Q: The target is a rhodanese domain-containing protein from Ophiocordyceps australis.

Target sequence: MSAVAHSKPGTPAWKSMPEPQASCHRLEAADVVQLLESHASLGPHSSHRSFLIVDVRGVEWGGGAVATSINLPAHTLYQTRGAVYQLCKQAGVSTIIFYCDGSSGQSQTCAGWMQDYMDALGDGSITAAVLKGGIRSWQRTYGRRMMDCYDGKFWAERSS

Starting minibinder: DDDDDDDDDDEDEQFRRTALAQLRYYAEYGDEEMLYPWIKLLRELSPEFDEYGEEALREFRER

Structure prediction before any mutation:
Amino acid sequence: MSAVAHSKPGTPAWKSMPEPQASCHRLEAADVVQLLESHASLGPHSSHRSFLIVDVRGVEWGGGAVATSINLPAHTLYQTRGAVYQLCKQAGVSTIIFYCDGSSGQSQTCAGWMQDYMDALGDGSITAAVLKGGIRSWQRTYGRRMMDCYDGKFWAERSS
Amino acid sequence: DDDDDDDDDDEDEQFRRTALAQLRYYAEYGDEEMLYPWIKLLRELSPEFDEYGEEALREFRER
């Protein structure tokens, strides 16, 4: 029996969902680094962070992730965006930053879905944005210092 | 007085309720693959999660 991902057939959900209407800003990696550094400087007494970084790569992702980011694959995001919004709103987040491998498609779509959702609620207190250059540019520029679960073997294999 | 924190701390209490509801869903009835991303989400958004969430998760996973 030829094995494909069998028990949870996920269509490429981000391709089969509506096109978002919002066009989200693309943040320079240096600006996201500044957010990370500013938050770290607040120390352990900081009650809540003002931003969330979301990796939308699928389950086959590797090489590690932007520091403090969470992985919510794009095919799950359209259905879960309401819960993500509520948690971010209740936590005081003002910026949700999406990225994928190169941030040229999936993350733009996911950011747009989140922004459309918030626009439909009339809530301008949170902005969705995209990390310019994605994880490829990030690891090249900042390396393991700014990443969680960095896997140098992964990146070495891709460069050959 | 053990009821002092019921009514006046809306945003933190709302977050805790929403967080625990989602965590319970994924721990008891949901997909294990979603559970760990949600734990990390909750930790990043709530410095206090380790105080209330780990005990709750342990309880949800026991039957």

All structures and changes in binding here are computed, and none has been confirmed by measurement.

Is binding lost when the binder's leucine 41 is changed to valine?

A: Yes, predicted binding declines. Leu41, in the binder's second helix, rests against the target's strand residues Leu52 and Ile70. The mutant has no reliable modelled pose, but the shorter valine may not reach this hydrophobic surface.

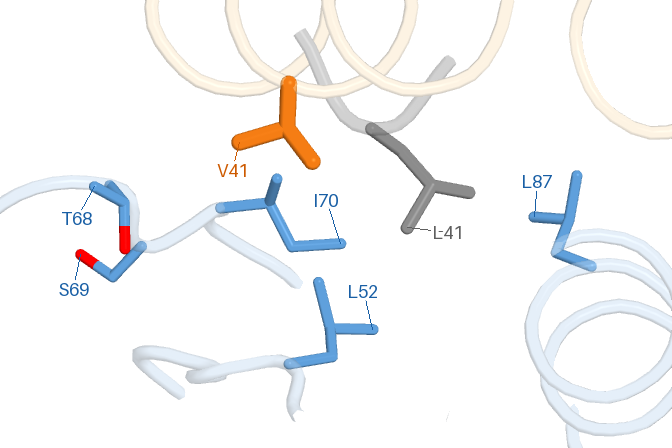
Leucine 41 to valine near target Leu52, Ile70 and Leu87, with the old side chain gray, the new one orange and target residues blue. Only one of the repeated predictions is pictured each time, with dashes for its possible hydrogen bonds; only those that persist from model to model count as bonds in the text.

Q: Is binding diminished in the leucine 42 to valine mutant?

A: No, it is predicted to be enhanced. Leu42, also in the second helix, touches target Leu87, whereas valine makes no lasting contact. Elsewhere, binder Pro37 meets target Asn71, binder Trp38 meets target Thr80, and binder Lys40 hydrogen-bonds to the backbone of target Ser69. The smaller residue may let the helix settle differently. This mutant becomes the template, the design that further mutations build on.

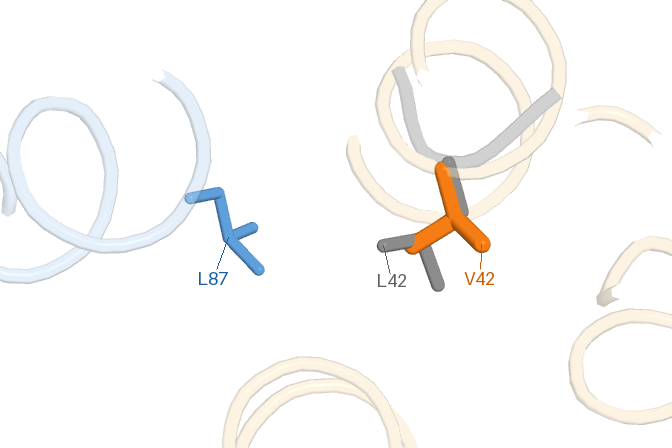
Leucine 42 to valine beside target Leu87.

Q: How does glutamine 14 to lysine, together with methionine 34 to tyrosine, compare with the template?

A: It is predicted to underperform. In the first helix, Lys14 touches target Gln90 as glutamine does. In the second, Tyr34 keeps methionine's contact with target Thr76 and adds Thr80, but binder Pro37 loses target Asn71. The rigid ring may displace the helix, though the two mutations cannot be judged separately.

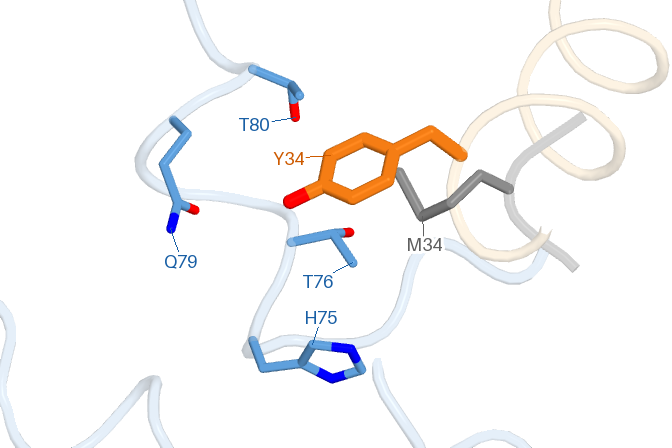
Methionine 34 to tyrosine near target His75, Thr76, Gln79 and Thr80.

Q: Is binding preserved, improved or reduced following glutamine 22 to leucine plus proline 37 to asparagine?

A: Greatly reduced, by prediction, with no dependable pose. In the template, first-helix Gln22 lies against target Ala83 and second-helix Pro37 against target Asn71. One mutation removes a polar group and the other a backbone constraint; either or both could be responsible.

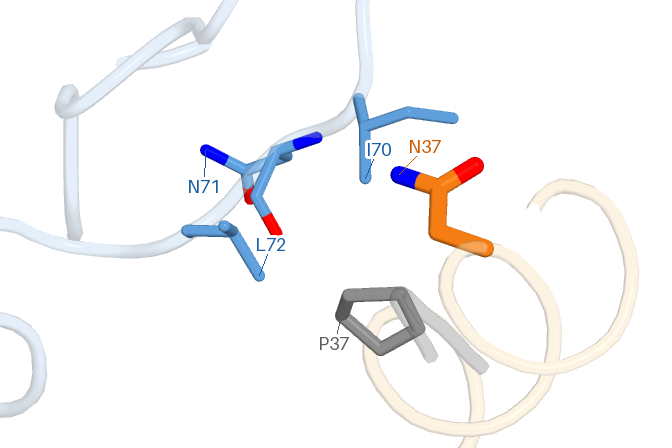
Proline 37 to asparagine near target Ile70, Asn71 and Leu72.

Q: Could phenylalanine 15 to leucine with tyrosine 26 to leucine boost affinity?

A: No, the pair is predicted to reduce binding sharply. Both sit in the first helix. Phe15 covers target Leu87, Gln90 and Ala91, and its backbone hydrogen-bonds to Gln90. Leucine gives up Ala91 and that bond. Position 26 loses its faint contact with target Thr80, and binder Thr18 loses target Leu87. Smaller side chains seem to loosen this helix, though neither mutation is isolated.

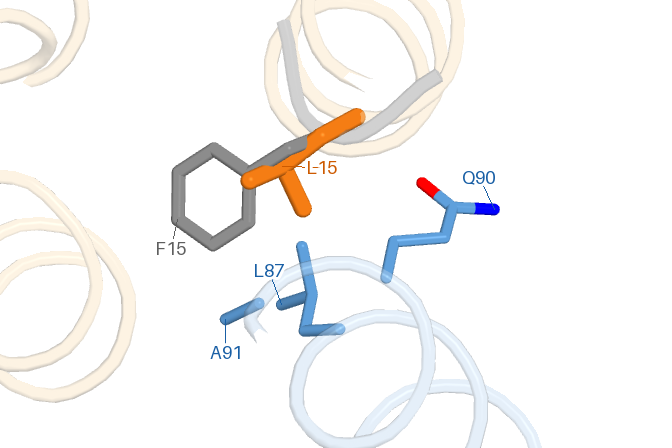
Phenylalanine 15 to leucine beside target Leu87, Gln90 and Ala91.

Q: Do glutamate 44 to aspartate and leucine 45 to lysine make this a weaker binder?

A: Yes, far weaker in the prediction, which finds no convincing pose. Late in the second helix, Glu44 forms a salt bridge with target Arg49 and touches Thr68, while Leu45 nestles among target Leu52, Leu87, Cys88 and Ala91. Aspartate shortens the acid's reach and lysine brings charge to a hydrophobic pocket, so either could hurt.

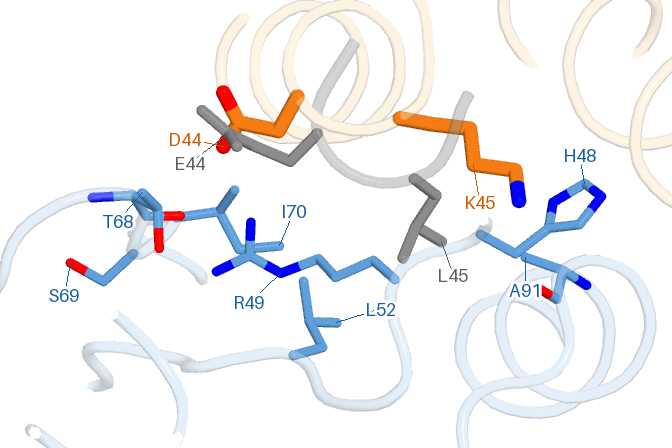
Glutamate 44 to aspartate and leucine 45 to lysine, overlaid on the template's pose near target Arg49, Leu52, Thr68 and Ala91.

Q: Is binding lost with lysine 40 to glutamine?

A: Yes, computed binding declines. From the second helix, Lys40 forms a salt bridge with target Asp148 and a hydrogen bond to the backbone of Ser69. Glutamine keeps a contact with target Ile70 and bonds to the backbone of Asn71 instead. Being neutral, it cannot replace the salt bridge, which may explain the decline.

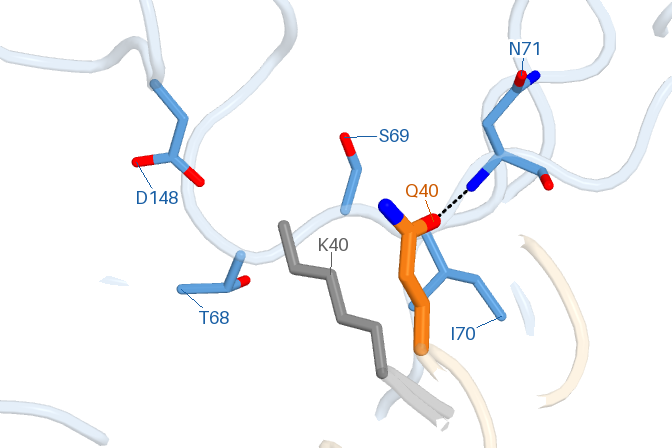
Lysine 40 to glutamine near target Ser69, Ile70, Asn71 and Asp148.

Q: Is binding diminished in the leucine 45 to isoleucine mutant?

A: Yes, it is expected to diminish. Isoleucine keeps target Leu87 and Ala91 and adds Val93, but loses Leu52 and Cys88. Binder Trp38 also parts from target Leu72. The two isomers are similarly hydrophobic, so the pocket appears sensitive to where the side chain branches.

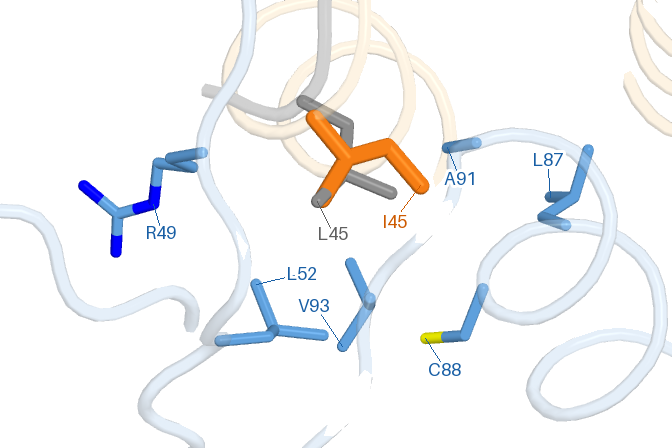
Leucine 45 to isoleucine among target Leu52, Leu87, Cys88, Ala91 and Val93.

Q: How does alanine 19 to glutamate, paired with leucine 45 to phenylalanine, compare with the template?

A: It is expected to fall far short, and its pose is uncertain. Ala19, in the first helix, only grazes target Leu87. Glutamate would put a charge beside that hydrophobic residue, while phenylalanine might overfill the pocket that holds binder Leu45. Their effects cannot be separated.

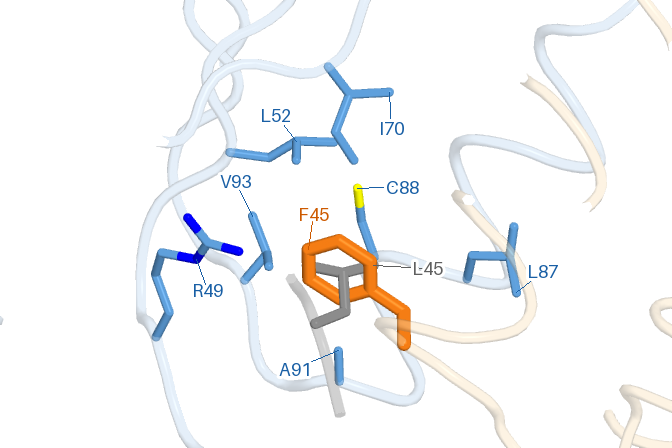
Leucine 45 to phenylalanine near target Leu52, Leu87, Cys88 and Ala91.

Q: Is binding preserved, improved or reduced following threonine 18 to isoleucine?

A: Predicted binding is much reduced. Thr18, in the first helix, touches target Leu87 and hydrogen-bonds to Gln90. Isoleucine lacks the hydroxyl and adds bulk close to the backbone. That shape may fit poorly, but without a trustworthy pose the cause stays open.

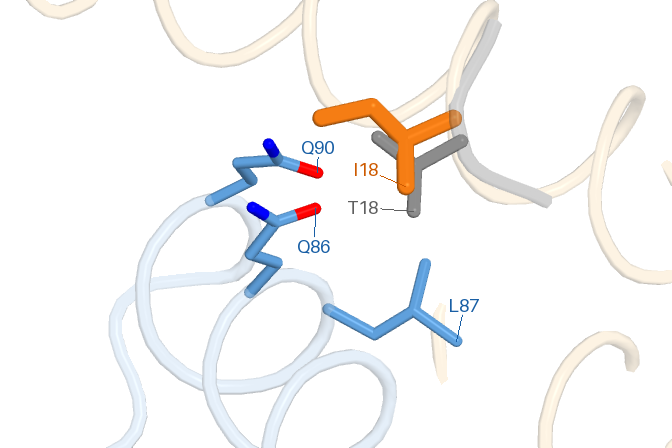
Threonine 18 to isoleucine, overlaid on the template's pose beside target Gln86, Leu87 and Gln90.

Q: Could leucine 41 to valine boost affinity now that the template carries Val42?

A: No, it is expected to reduce binding severely, again without a reliable pose. Here binder Leu41 spans target Leu52, Ile70 and Leu87, linking the strands to a helix. Valine is presumably too short for that job.

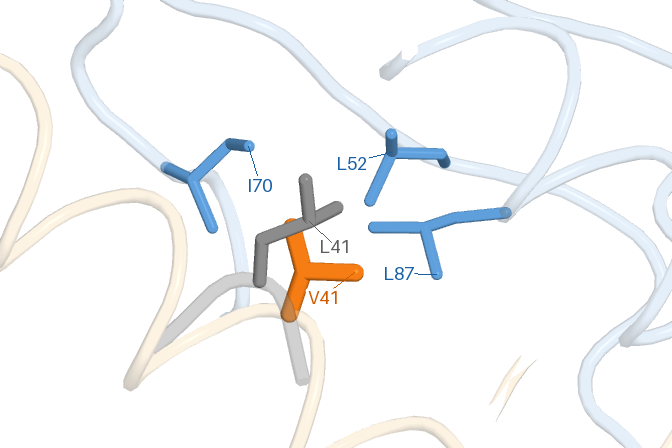
Leucine 41 to valine, overlaid on the template's pose near target Leu52, Ile70 and Leu87.

Q: Does proline 37 to leucine make this a weaker binder?

A: Yes, it is modelled as much weaker, with no settled pose. Binder Pro37 sits against target Asn71. A larger, purely hydrophobic side chain may suit this partly polar spot badly.

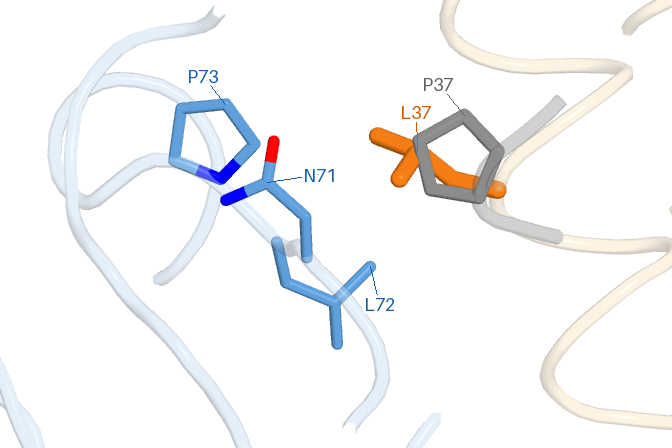
Proline 37 to leucine near target Asn71, Leu72 and Pro73.

Q: Is binding lost with leucine 45 to methionine?

A: Yes, predicted binding drops steeply, and no credible pose emerges. Methionine is hydrophobic, but longer, unbranched and more flexible. As with isoleucine, the result suggests that the pocket at target Leu52, Leu87, Cys88 and Ala91 prefers leucine's particular shape.

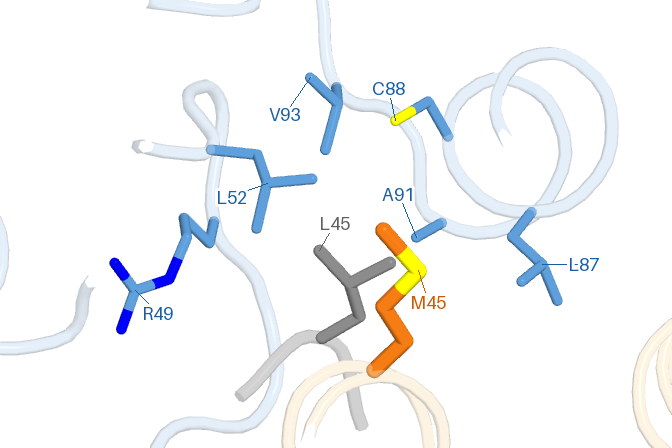
Leucine 45 to methionine among target Leu52, Leu87, Cys88 and Ala91.

Q: Is binding diminished in the mutant combining threonine 18 to leucine and tryptophan 38 to valine?

A: No, it is predicted to be enhanced, and both mutations join the template. Leu18 gives up threonine's hydrogen bond but lies against target Gln86, Leu87 and Gln90. In the second helix, Trp38 contacts target Leu72, Thr80, Ala83, Val84 and Leu87, whereas valine only brushes Thr80, Ala83 and Leu87.

The first helix gains hydrogen bonds from binder Gln14 to target Gln90, binder Gln22 to target Gln86, and binder Tyr26 to the backbone of target Gln79. Meanwhile binder Pro37, Lys40 and Leu41 let go of target Asn71, Ser69 and Leu52, respectively. Removing the large ring may let the binder reseat, though neither mutation can take the credit alone.

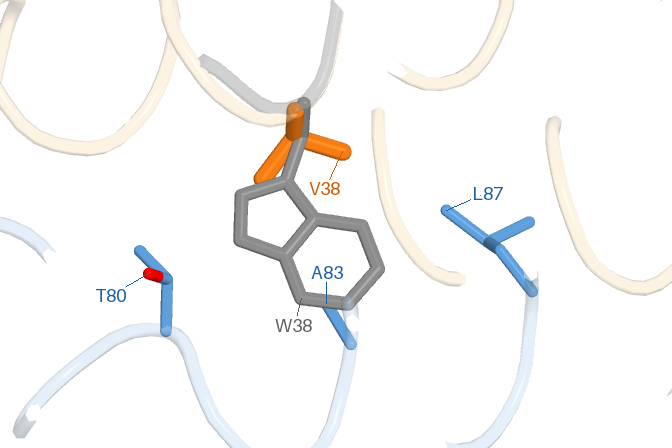
Tryptophan 38 to valine near target Thr80, Ala83 and Leu87, with the earlier binder overlaid on the mutant's pose.

Q: How does proline 37 to asparagine, on its own, compare with this template?

A: It is predicted to outperform the template, and is carried forward. Binder Pro37 now touches target Thr76. Asparagine hydrogen-bonds to both Thr76 and Thr80 and also contacts Leu72, its amide apparently suiting those threonines. Binder Glu33, Leu41 and Glu44 gain packing against target Thr76, Leu72 and Arg49, respectively, while binder Val42 loses a contact with target Leu87. The earlier setback with asparagine may therefore reflect the accompanying Leu22 or the different template.

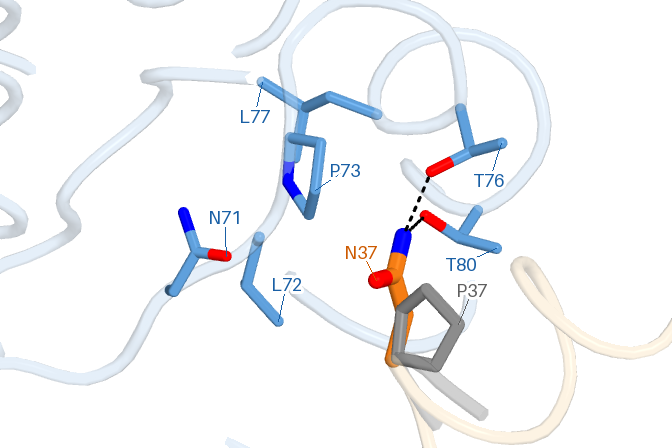
Proline 37 to asparagine near target Leu72, Thr76 and Thr80.

Q: Is binding preserved, improved or reduced following methionine 34 to tyrosine alone?

A: Strongly reduced, by prediction, and the pose becomes unreliable. Binder Met34 lies along target Thr76, Gln79 and Thr80. A flexible chain can probably follow this surface better than a bulky ring, which also fits the earlier Tyr34 mutant.

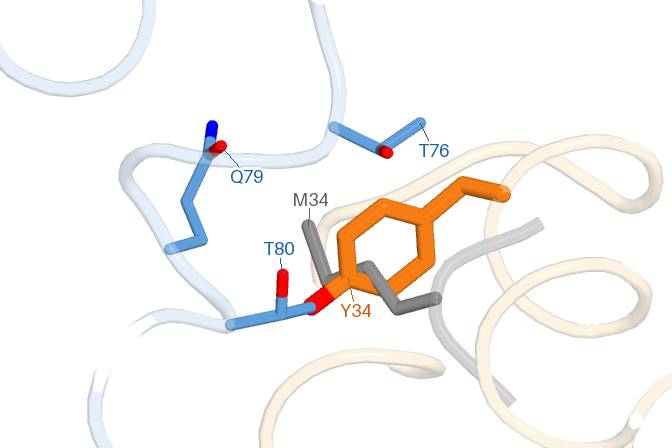
Methionine 34 to tyrosine beside target Thr76, Gln79 and Thr80.

Q: Could glutamate 62 to alanine boost affinity?

A: No, computed binding stays about level, and the template is retained. This position is in the binder's third helix, where neither side chain has a lasting contact with the target.

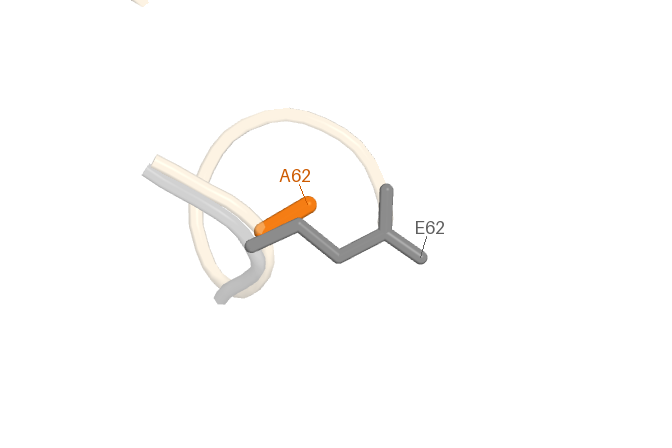
Glutamate 62 to alanine, with no target residue close enough to draw.

Q: Does glutamate 11 to asparagine make this a weaker binder?

A: No, predicted binding is essentially unchanged, so Glu11 stays. Either residue only skims target Gln90 from the first helix, and the charge seems unimportant. Binder Gln14 gains packing against target Gln90, to no evident benefit.

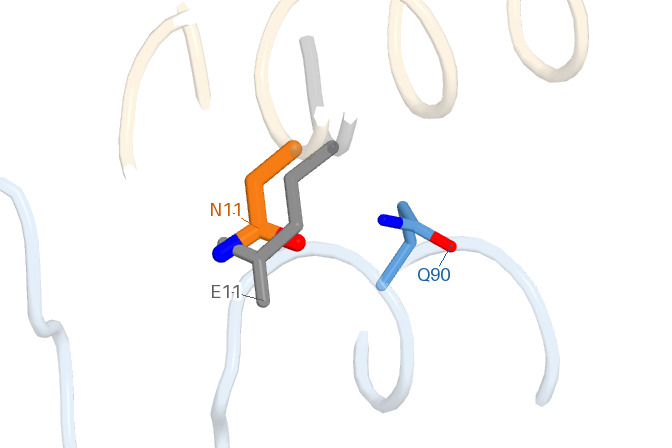
Glutamate 11 to asparagine near target Gln90.

Q: Is binding lost with alanine 19 to leucine?

A: Yes, computed binding declines sharply. Leucine, like alanine, hardly reaches target Leu87, but its neighbours rearrange. Binder Phe15 gains target Gln86 and loses Ala91, and binder Val38 gains target Thr80 and Ala83. Binder Gln14 loses its hydrogen bond to target Gln90, and binder Leu18 loses target Leu87. The extra bulk may push the first helix out of position.

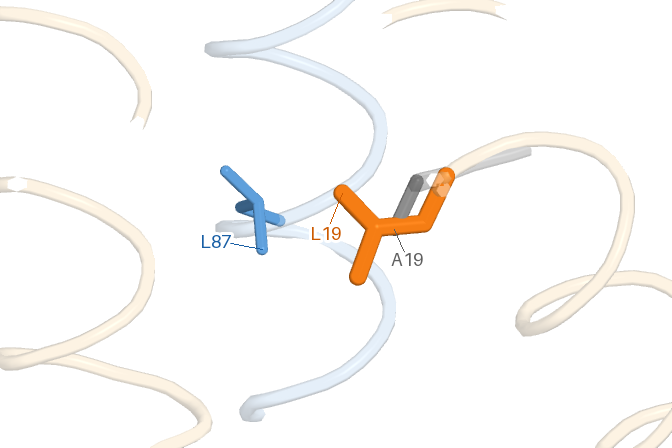
Alanine 19 to leucine near target Leu87, with the template overlaid on the mutant's pose.

Q: Which design comes out best overall?

A: The one carrying leucine 42 to valine, threonine 18 to leucine, tryptophan 38 to valine and proline 37 to asparagine. It is predicted to bind far better than the starting design, with a confidently modelled interface.

Final sequence: DDDDDDDDDDEDEQFRRLALAQLRYYAEYGDEEMLYNVIKLVRELSPEFDEYGEEALREFRER

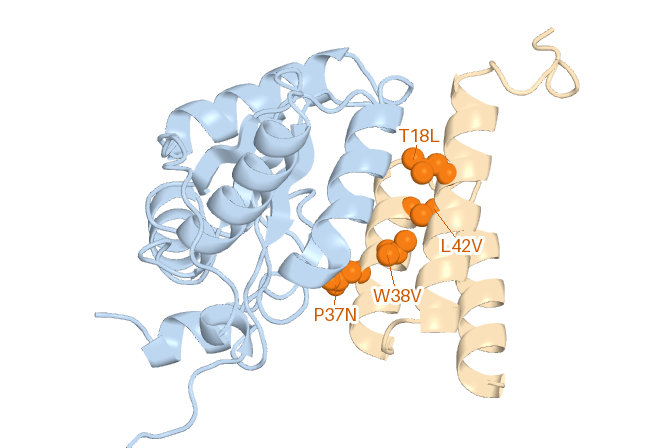
The whole final complex, with the target pale blue, the binder pale orange and side chains that differ from the start as orange spheres.

Q: What does this target want from a binder?

A: The predictions favor hydrophobic packing around target Leu87, supplied by binder Phe15, Leu18, Leu41 and Leu45. Position 41 needs leucine's reach, and position 45 its shape. Flexible Met34 suits the surface at target Thr76, Gln79 and Thr80.

Around that core, they favor polar partners: binder Asn37 for target Thr76 and Thr80, binder Glu44 for target Arg49, and binder Gln14, Gln22 and Tyr26 for target Gln90, Gln86 and the Gln79 backbone. Lysine is preferred to glutamine at binder position 40, although its partners shift with the pose.

Small residues are favored at binder positions 19 and 42, and at 38 when paired with Leu18, while the changes at 11 and 62 matter little. The predictions argue against isoleucine at 18, leucine at 19 or 37, tyrosine at 34, valine at 41, and replacing Leu45 even with a similarly hydrophobic residue.